Designing a nanobody against a GIY-YIG domain-containing protein

Target, a GIY-YIG domain-containing protein from Pseudomonadota: MQKQPCVYFLSSVNKNALYIGVTSNLKKRVWLHKSNAVNGFSKRYQTHELIYFELYSTMDLAIAREKQVKKWRRQWKNELVDTHNPEWLDLYLSL

Starting nanobody: DVQLVESGGGSVQAGGSLRLSCAASGRTFGISRMAWFRQAPGKEREFVVAIIWLTGRASYADSVKGRFTISVDNAKDTVYLQMNSLKPEDTAVYYCAAQQLGTRDRDYYDYWGLGTQVTVSS

Computed backbone of the complex, before any changes:
Amino acid sequence: MQKQPCVYFLSSVNKNALYIGVTSNLKKRVWLHKSNAVNGFSKRYQTHELIYFELYSTMDLAIAREKQVKKWRRQWKNELVDTHNPEWLDLYLSL
Amino acid sequence: DVQLVESGGGSVQAGGSLRLSCAASGRTFGISRMAWFRQAPGKEREFVVAIIWLTGRASYADSVKGRFTISVDNAKDTVYLQMNSLKPEDTAVYYCAAQQLGTRDRDYYDYWGLGTQVTVSS
């Protein structure tokens, strides 16, 4: 099993809520969110649509990026998604 | 890093077709978008088409809609540009470009090929 550190964005269906996380196994982690197996914000607001992610060589780099992006205004987070996934499609099945 | 190599350019009569290829190598799993640009002598480089690597969704410049089709072969890390109904105005050097995930600047491309010449005679 190969680990791939990444930062990911999940969205609610109506796009009002965004969840930002970090993982080394994106497909498994998003599946857990979709199954409501991750307590807290994601379960409460049903952020199940994988709309964006970034890949990193190490978890340290991914964690640093996640901390940076979490502090951004919502507009800048939206710009990342608009740049790379302008239709805001759920990318999960494309993994 | 990523290296991009274009091929398939050449000369053709107006109304003809050509198929360009762009082979990507290196760290390709981080590519977000692939695009074709073109530049005719004495003109600025212009956008032709882009495709989102993961979803296959494409956007075309108005001047090529209905004539050009972009596609991706993920197994070969290669993007194709099928150019039909070619016009003399399509004559240019065609460049392949790739954008990595992470930027908020839609117009910035991280990697560029050296280009392939397309010449369309009247």

All three binding loops of the nanobody reach the site. CDR1 meets target Leu55, Thr83 and His84, while CDR2 covers target Phe53 and parts of the loop from Pro86 to Ser94. CDR3 contacts target Tyr52, Glu54, Arg65, Trp72 and a helical face from Trp76 to His84. Numbering is sequential along each chain and follows no antibody scheme.

Every statement about binding comes from a computed assessment of a predicted structure, with nothing measured. Each mutant is made from the parent sequence, meaning the best design so far, and compared with it. All substitutions are in the binder.

1. What happens when the starting design takes Arg57→Leu in CDR2 and Gly102→Lys in CDR3? Result: The mutant is predicted to bind much more weakly, and it cannot be placed reliably on the target. Binder Arg57 forms a salt bridge with target Glu87, which leucine cannot keep. The backbone of binder Gly102 hydrogen-bonds to target Tyr52, Arg65 and His84, an approach that may leave no room for lysine. Either substitution could be responsible.

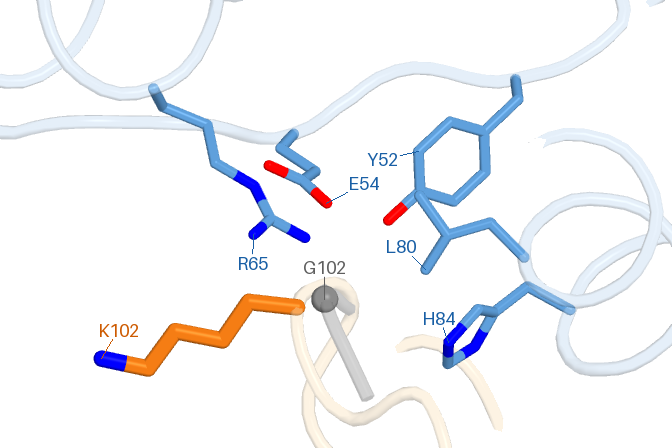
Gly102→Lys is overlaid on the parent pose, with the old residue gray, the new one orange, and target Tyr52, Arg65 and His84 blue. Each close-up shows one of several predicted models, with close polar atoms joined by dashes; the text goes by what most predictions agree on, which may be fewer bonds.

2. How does Leu54→Phe in CDR2 fare alongside Gly102→Phe and Arg106→Tyr in CDR3? Result: The combination is predicted to be severely damaging, and its binding geometry is uncertain. Binder Leu54 rests against target Phe53, Leu91 and Ser94, whereas binder Arg106 only grazes target Asp82 and Thr83. A ring crowding the backbone contacts at position 102 is a plausible cause, though it is not tested alone.

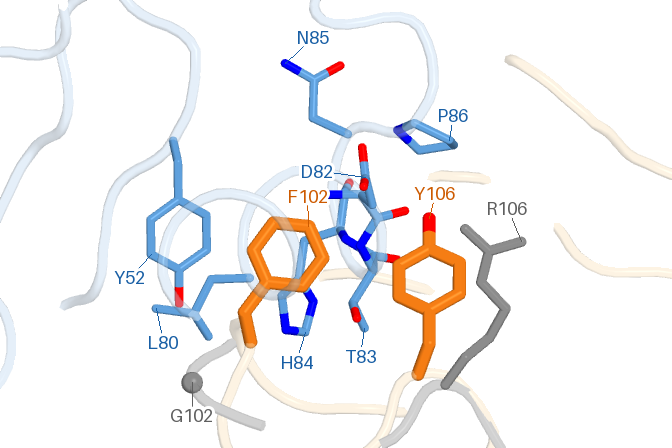
Gly102→Phe and Arg106→Tyr are laid onto the parent pose near target Tyr52, Asp82, Thr83 and His84.

3. What is the effect of Leu54→Arg in CDR2 with Leu101→Tyr in CDR3? Result: This mutant is predicted to bind much more tightly and becomes the parent sequence. Arg54 gives up target Leu91 but keeps Phe53 and Ser94, adding hydrogen bonds to the serine's side chain and backbone. Tyr101 retains target Tyr52, Glu54 and His84 and also reaches Phe53. Elsewhere, binder Phe29 gains target Phe53 and Leu95, binder Arg57 leaves target Leu89, and binder Gly102 loses its bond to target His84. The added hydrogen bonds and aromatic packing probably outweigh these losses, but the credit belongs to the pair.

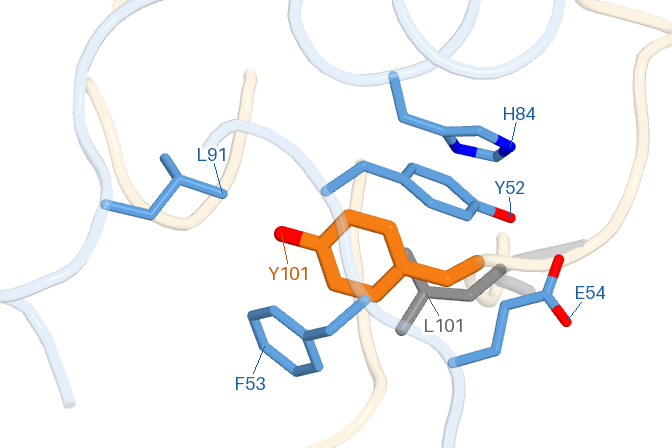
Leu101→Tyr is shown with target Tyr52, Phe53, Glu54 and His84.

4. How does this parent sequence respond to Arg54→Leu and Tyr101→Val? Result: Predicted binding is far weaker, with no dependable model of the complex. Leucine cannot make arginine's side-chain hydrogen bonds to target Ser94, and valine is probably too short to span the tyrosine's contacts with target Tyr52, Phe53, Glu54 and His84.

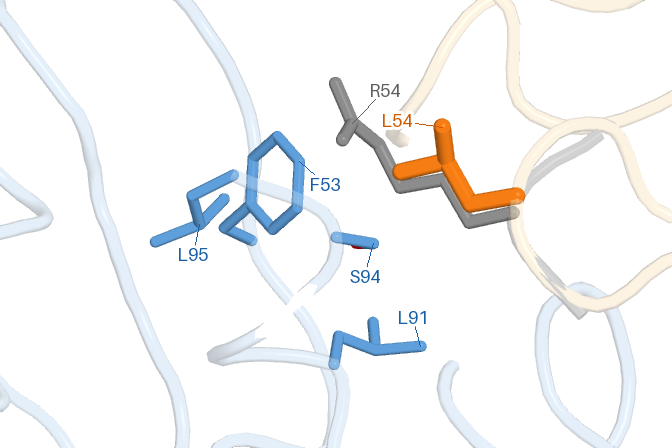
Arg54→Leu is superimposed on the parent pose beside target Phe53, Leu91 and Ser94.

5. What follows from Arg33→Asn in CDR1 together with Gly102→Glu? Result: These substitutions are predicted to be very damaging, and the new contacts cannot be established. Binder Arg33 hydrogen-bonds to the backbone of target Thr83, which the shorter asparagine may not reach. Glutamate adds bulk where glycine bonds to target Tyr52 and Arg65, and could be repelled by target Glu54.

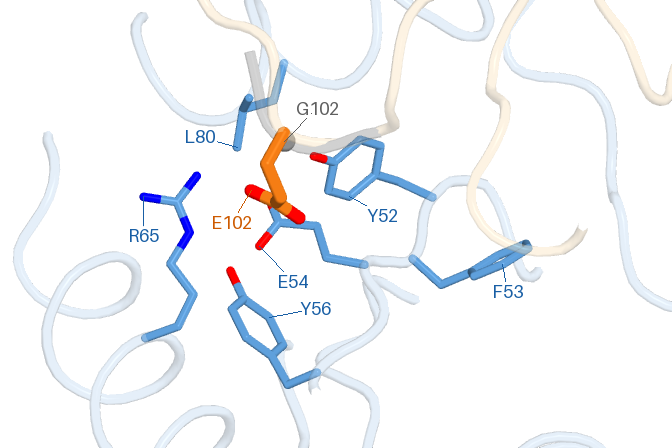
Gly102→Glu is set on the parent pose among target Tyr52, Glu54 and Arg65.

6. What do Arg57→Leu and Tyr101→Arg do together? Result: The mutant is expected to bind far more weakly and has no convincing bound arrangement. Leucine removes the salt bridge to target Glu87. Arginine replaces a ring lying against target Tyr52, Phe53, Glu54 and His84. It might pair with the glutamate, but a flexible, charged chain may suit the aromatic neighbors poorly.

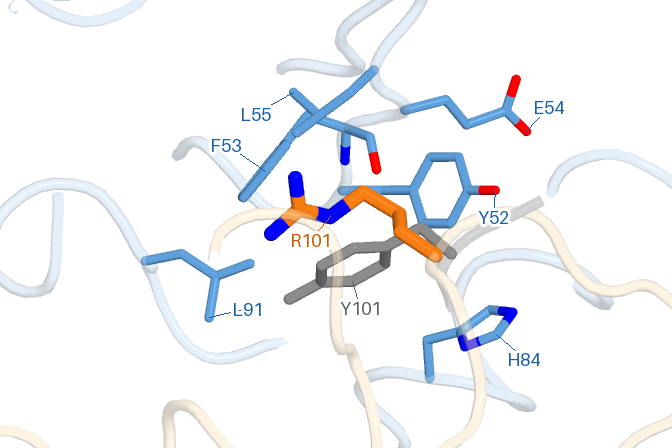
Tyr101→Arg is overlaid on the parent pose with target Tyr52, Phe53, Glu54 and His84.

7. How do the adjacent CDR1 substitutions Ser32→Asn and Arg33→Lys perform? Result: They are predicted to be highly damaging, leaving the nanobody's placement unresolved. Binder Ser32 touches and hydrogen-bonds to target His84, while binder Arg33 bonds to the backbone of target Thr83. Both replacements can donate hydrogen bonds, so length and geometry may matter more here than chemical class.

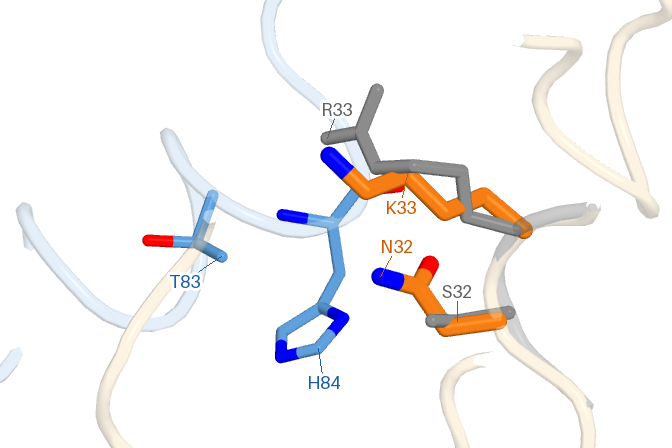
Ser32→Asn and Arg33→Lys are placed on the parent pose next to target Thr83 and His84.

8. What comes of changing all three loops with Ser32→Gly, Ile52→Ser and Arg104→His? Result: Much weaker binding is predicted, without a trustworthy pose. Glycine lacks the hydroxyl that bonds to target His84, and serine offers target Pro86 less nonpolar surface than isoleucine. Binder Arg104 lies along target Trp76, Glu79 and Leu80, making a salt bridge that a mostly neutral histidine is unlikely to keep. The three effects cannot be separated.

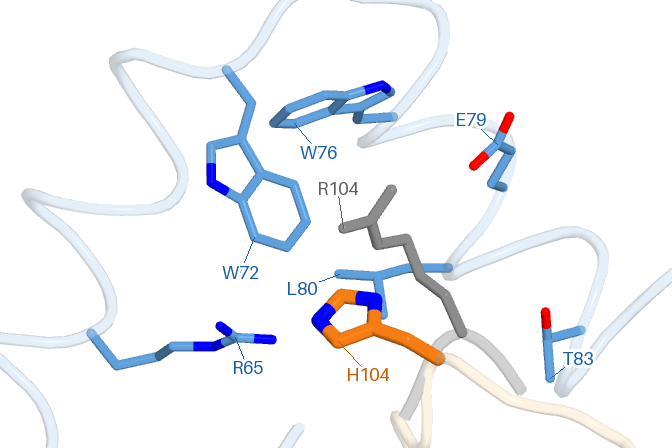
Arg104→His is laid onto the parent pose near target Trp72, Trp76, Glu79 and Leu80.

9. How does CDR3 respond to Tyr101→Leu with Arg104→Gln? Result: This pair is predicted to bind far more weakly, and no clear interface emerges. Leucine at 101 did not reach target Phe53 in the starting design, so that contact may be lost. Glutamine is polar but lacks the charge for a salt bridge with target Glu79.

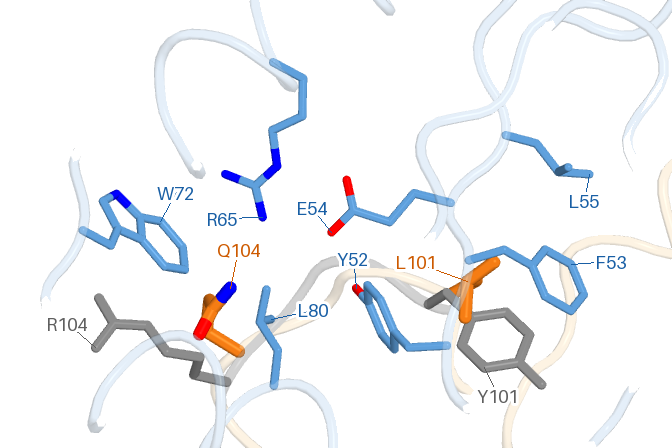
Tyr101→Leu and Arg104→Gln are superimposed on the parent pose with target Tyr52, Phe53, Trp72 and Leu80.

10. What is the outcome of Phe29→Met in CDR1 plus Ile52→Ser in CDR2? Result: The change is predicted to be strongly damaging, with the mutant's position in doubt. Binder Phe29 sits against target Phe53, Leu55 and Leu95, and binder Ile52 against target Pro86. Flexible methionine and small, polar serine may each cover these hydrophobic surfaces less well.

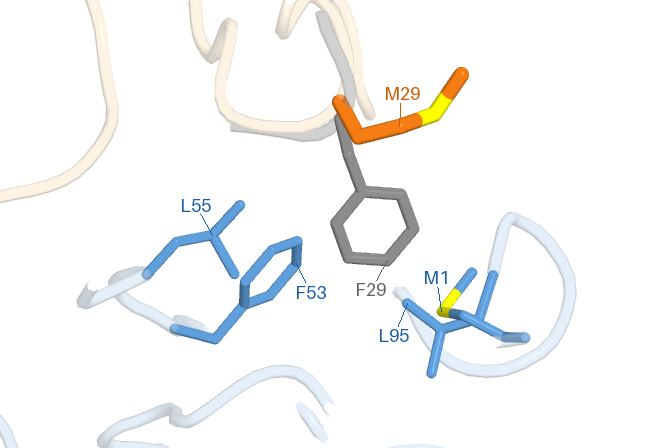
Phe29→Met is set on the parent pose beside target Phe53, Leu55 and Leu95.

11. What happens with Arg27→His in CDR1 and Gly102→Ala? Result: Predicted binding weakens sharply, and the complex cannot be modelled with confidence. Binder Arg27 only brushes target Gln4, so suspicion falls on position 102, where even a methyl group might disturb the backbone bonds to target Tyr52 and Arg65. This fits the lysine, phenylalanine and glutamate mutants, although each carries other substitutions.

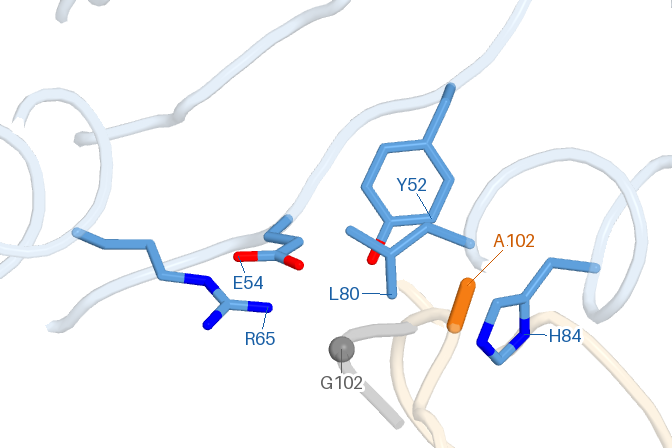
Gly102→Ala is overlaid on the parent pose among target Tyr52, Arg65 and His84.

12. How do Gly30→Ser in CDR1 and Thr55→Asp in CDR2 fare? Result: The mutant is predicted to bind much more weakly and lacks a well-defined pose. Binder Gly30 makes only marginal contact with target Leu55, but its flexibility may help shape the loop. Binder Thr55 leans on target Leu89, so aspartate would put a possibly unfavorable charge beside that nonpolar side chain and near target Glu87.

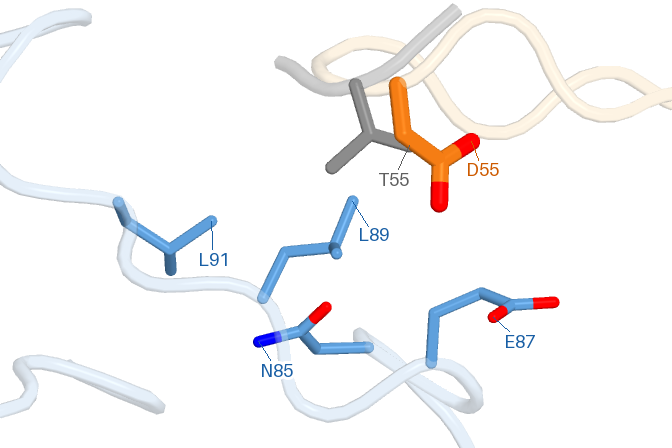
Thr55→Asp is shown with target Asn85, Glu87, Leu89 and Leu91.

13. What results from Arg54→Leu combined with Gln100→Arg and Tyr101→Leu in CDR3? Result: The set is predicted to be severely damaging, and its contacts remain undetermined. The two leucines restore starting residues that lacked the hydrogen bonds from position 54 to target Ser94 and the contact from position 101 to target Phe53. Binder Gln100 scarcely meets target His84, so the contacts say little about its replacement.

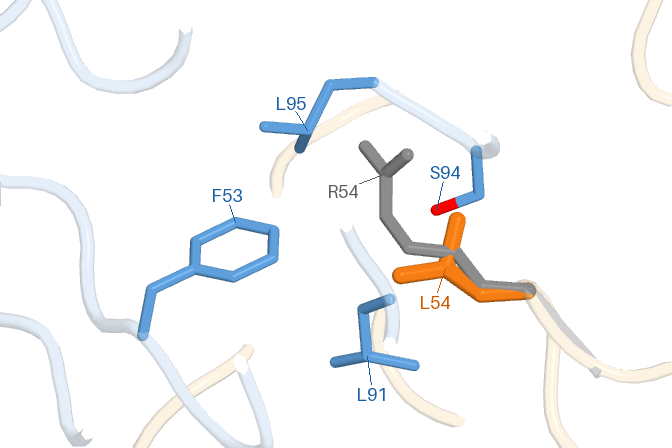
Arg54→Leu is placed on the parent pose near target Phe53, Ser94 and Leu95.

14. What do Ile52→Leu, Tyr101→Phe and Arg104→His do together? Result: They are predicted to be advantageous, and all three join Arg54 in the parent sequence. Leu52 still touches target Pro86. Phe101 keeps target Tyr52, Phe53, Glu54 and His84, suggesting that the tyrosine hydroxyl is dispensable. His104 loses the salt bridge to target Glu79 and the backbone bond to target Thr83. However, it stays against target Trp76, Glu79 and Leu80, adds Trp72, and hydrogen-bonds to the Trp76 backbone. A polar ring may suit this tryptophan-lined patch, though no substitution is isolated. Mutant 8 also carries His104, so its other substitutions now look the likelier source of its predicted loss.

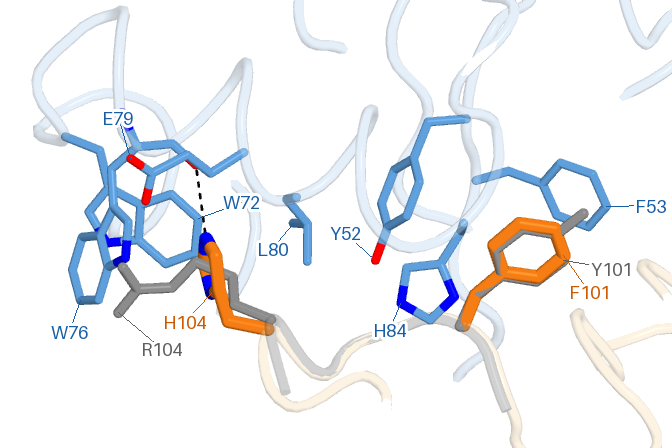
Arg104→His and Tyr101→Phe appear with target Tyr52, Phe53, Trp72, Trp76 and Glu79.

15. How does this parent sequence respond to Arg54→His and His104→Val? Result: The mutant is predicted to bind more weakly. His54 keeps target Phe53 and the hydrogen bond to the Ser94 side chain, but loses the bond to that residue's backbone, perhaps for lack of reach. Val104 leaves both target tryptophans and merely skims target Leu80 and Thr83. Binder Phe29 gains target Leu26, while binder Arg57 loses target Pro86 and binder Gly102 loses its bond to target Arg65.

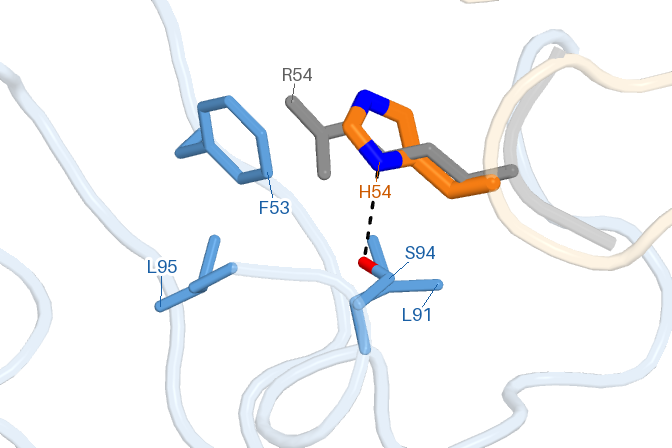
Arg54→His is drawn beside target Phe53, Leu91, Ser94 and Leu95.

16. What is the effect of Ser32→Trp, Thr55→Lys and His104→Gly? Result: A large loss of binding is predicted, with no reliable bound structure. Tryptophan may be too big for the serine's place against target His84, and lysine brings a charge beside target Leu89. Glycine removes the ring that contacts target Trp72, Trp76, Glu79 and Leu80. Any of these could contribute.

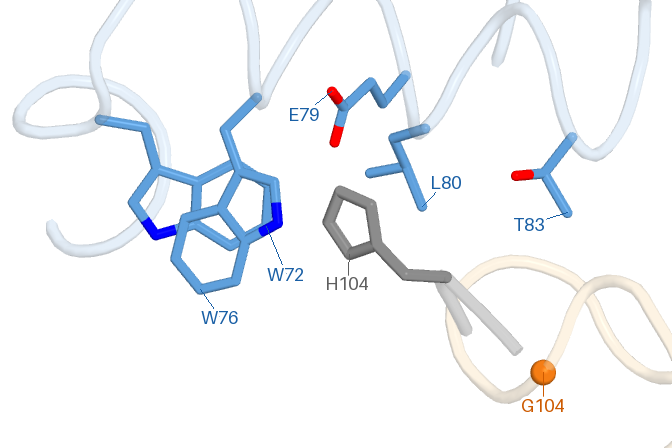
His104→Gly is laid onto the parent pose with target Trp72, Trp76, Glu79 and Leu80.

17. What follows from Gly30→Ser, Ser32→Leu and Phe101→Tyr? Result: This mutant is predicted to bind far more weakly, and its orientation on the target is unclear. Tyrosine at 101 made the same contacts as phenylalanine in an earlier parent sequence, which points toward CDR1. Leucine cannot keep the serine's hydrogen bond to target His84, and replacing binder Gly30, near target Leu55, may reshape the loop.

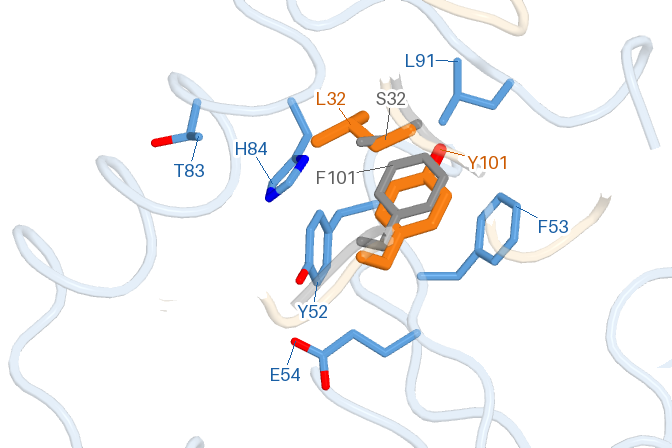
Phe101→Tyr and Ser32→Leu are superimposed on the parent pose near target Tyr52, Phe53 and His84.

The best design overall is mutant 14, which differs from the start by Ile52→Leu, Leu54→Arg, Leu101→Phe and Arg104→His. It is predicted to bind much more tightly than the starting nanobody, and its interface is modelled with confidence.

Final sequence: DVQLVESGGGSVQAGGSLRLSCAASGRTFGISRMAWFRQAPGKEREFVVAILWRTGRASYADSVKGRFTISVDNAKDTVYLQMNSLKPEDTAVYYCAAQQFGTHDRDYYDYWGLGTQVTVSS

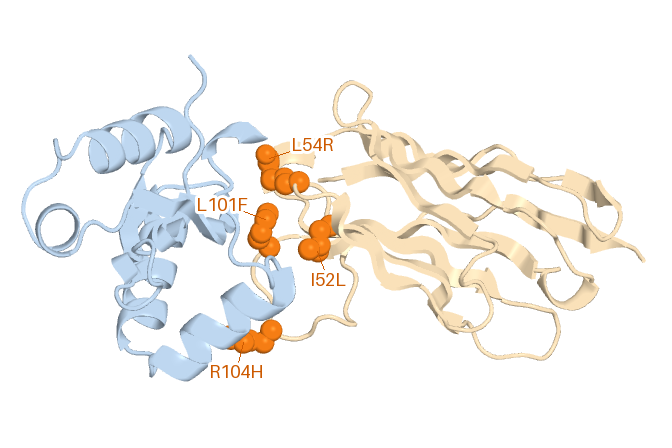
The final complex shows the target in pale blue, the binder in pale orange, and the side chains that differ from the start as orange spheres.

Against this target, the predictions favor a CDR3 with an aromatic ring at 101, facing target Tyr52, Phe53, Glu54 and His84. They favor glycine at 102, whose backbone bonds to target Tyr52 and Arg65 while that of binder Thr103 bonds to target His84. At 104 they favor a side chain that both packs and hydrogen-bonds, as histidine does by target Trp72 and Trp76.

In CDR2, the favored pattern is an aliphatic residue at 52 for target Pro86, a long hydrogen-bond donor such as arginine at 54 for target Ser94, threonine at 55 for target Leu89, and arginine at 57 beside target Glu87. In CDR1, it is Phe29 on the target's hydrophobic patch, with Ser32 bonding to target His84 and Arg33 to the backbone of target Thr83.

The predictions disfavor designs that add a side chain at binder position 30 or 102, replace Ser32 or Arg33, put serine at 52 or a charge at 55, remove the ring at 101, or shrink 104 to valine or glycine. Because every mutant combines substitutions, each of these single-position preferences remains an inference.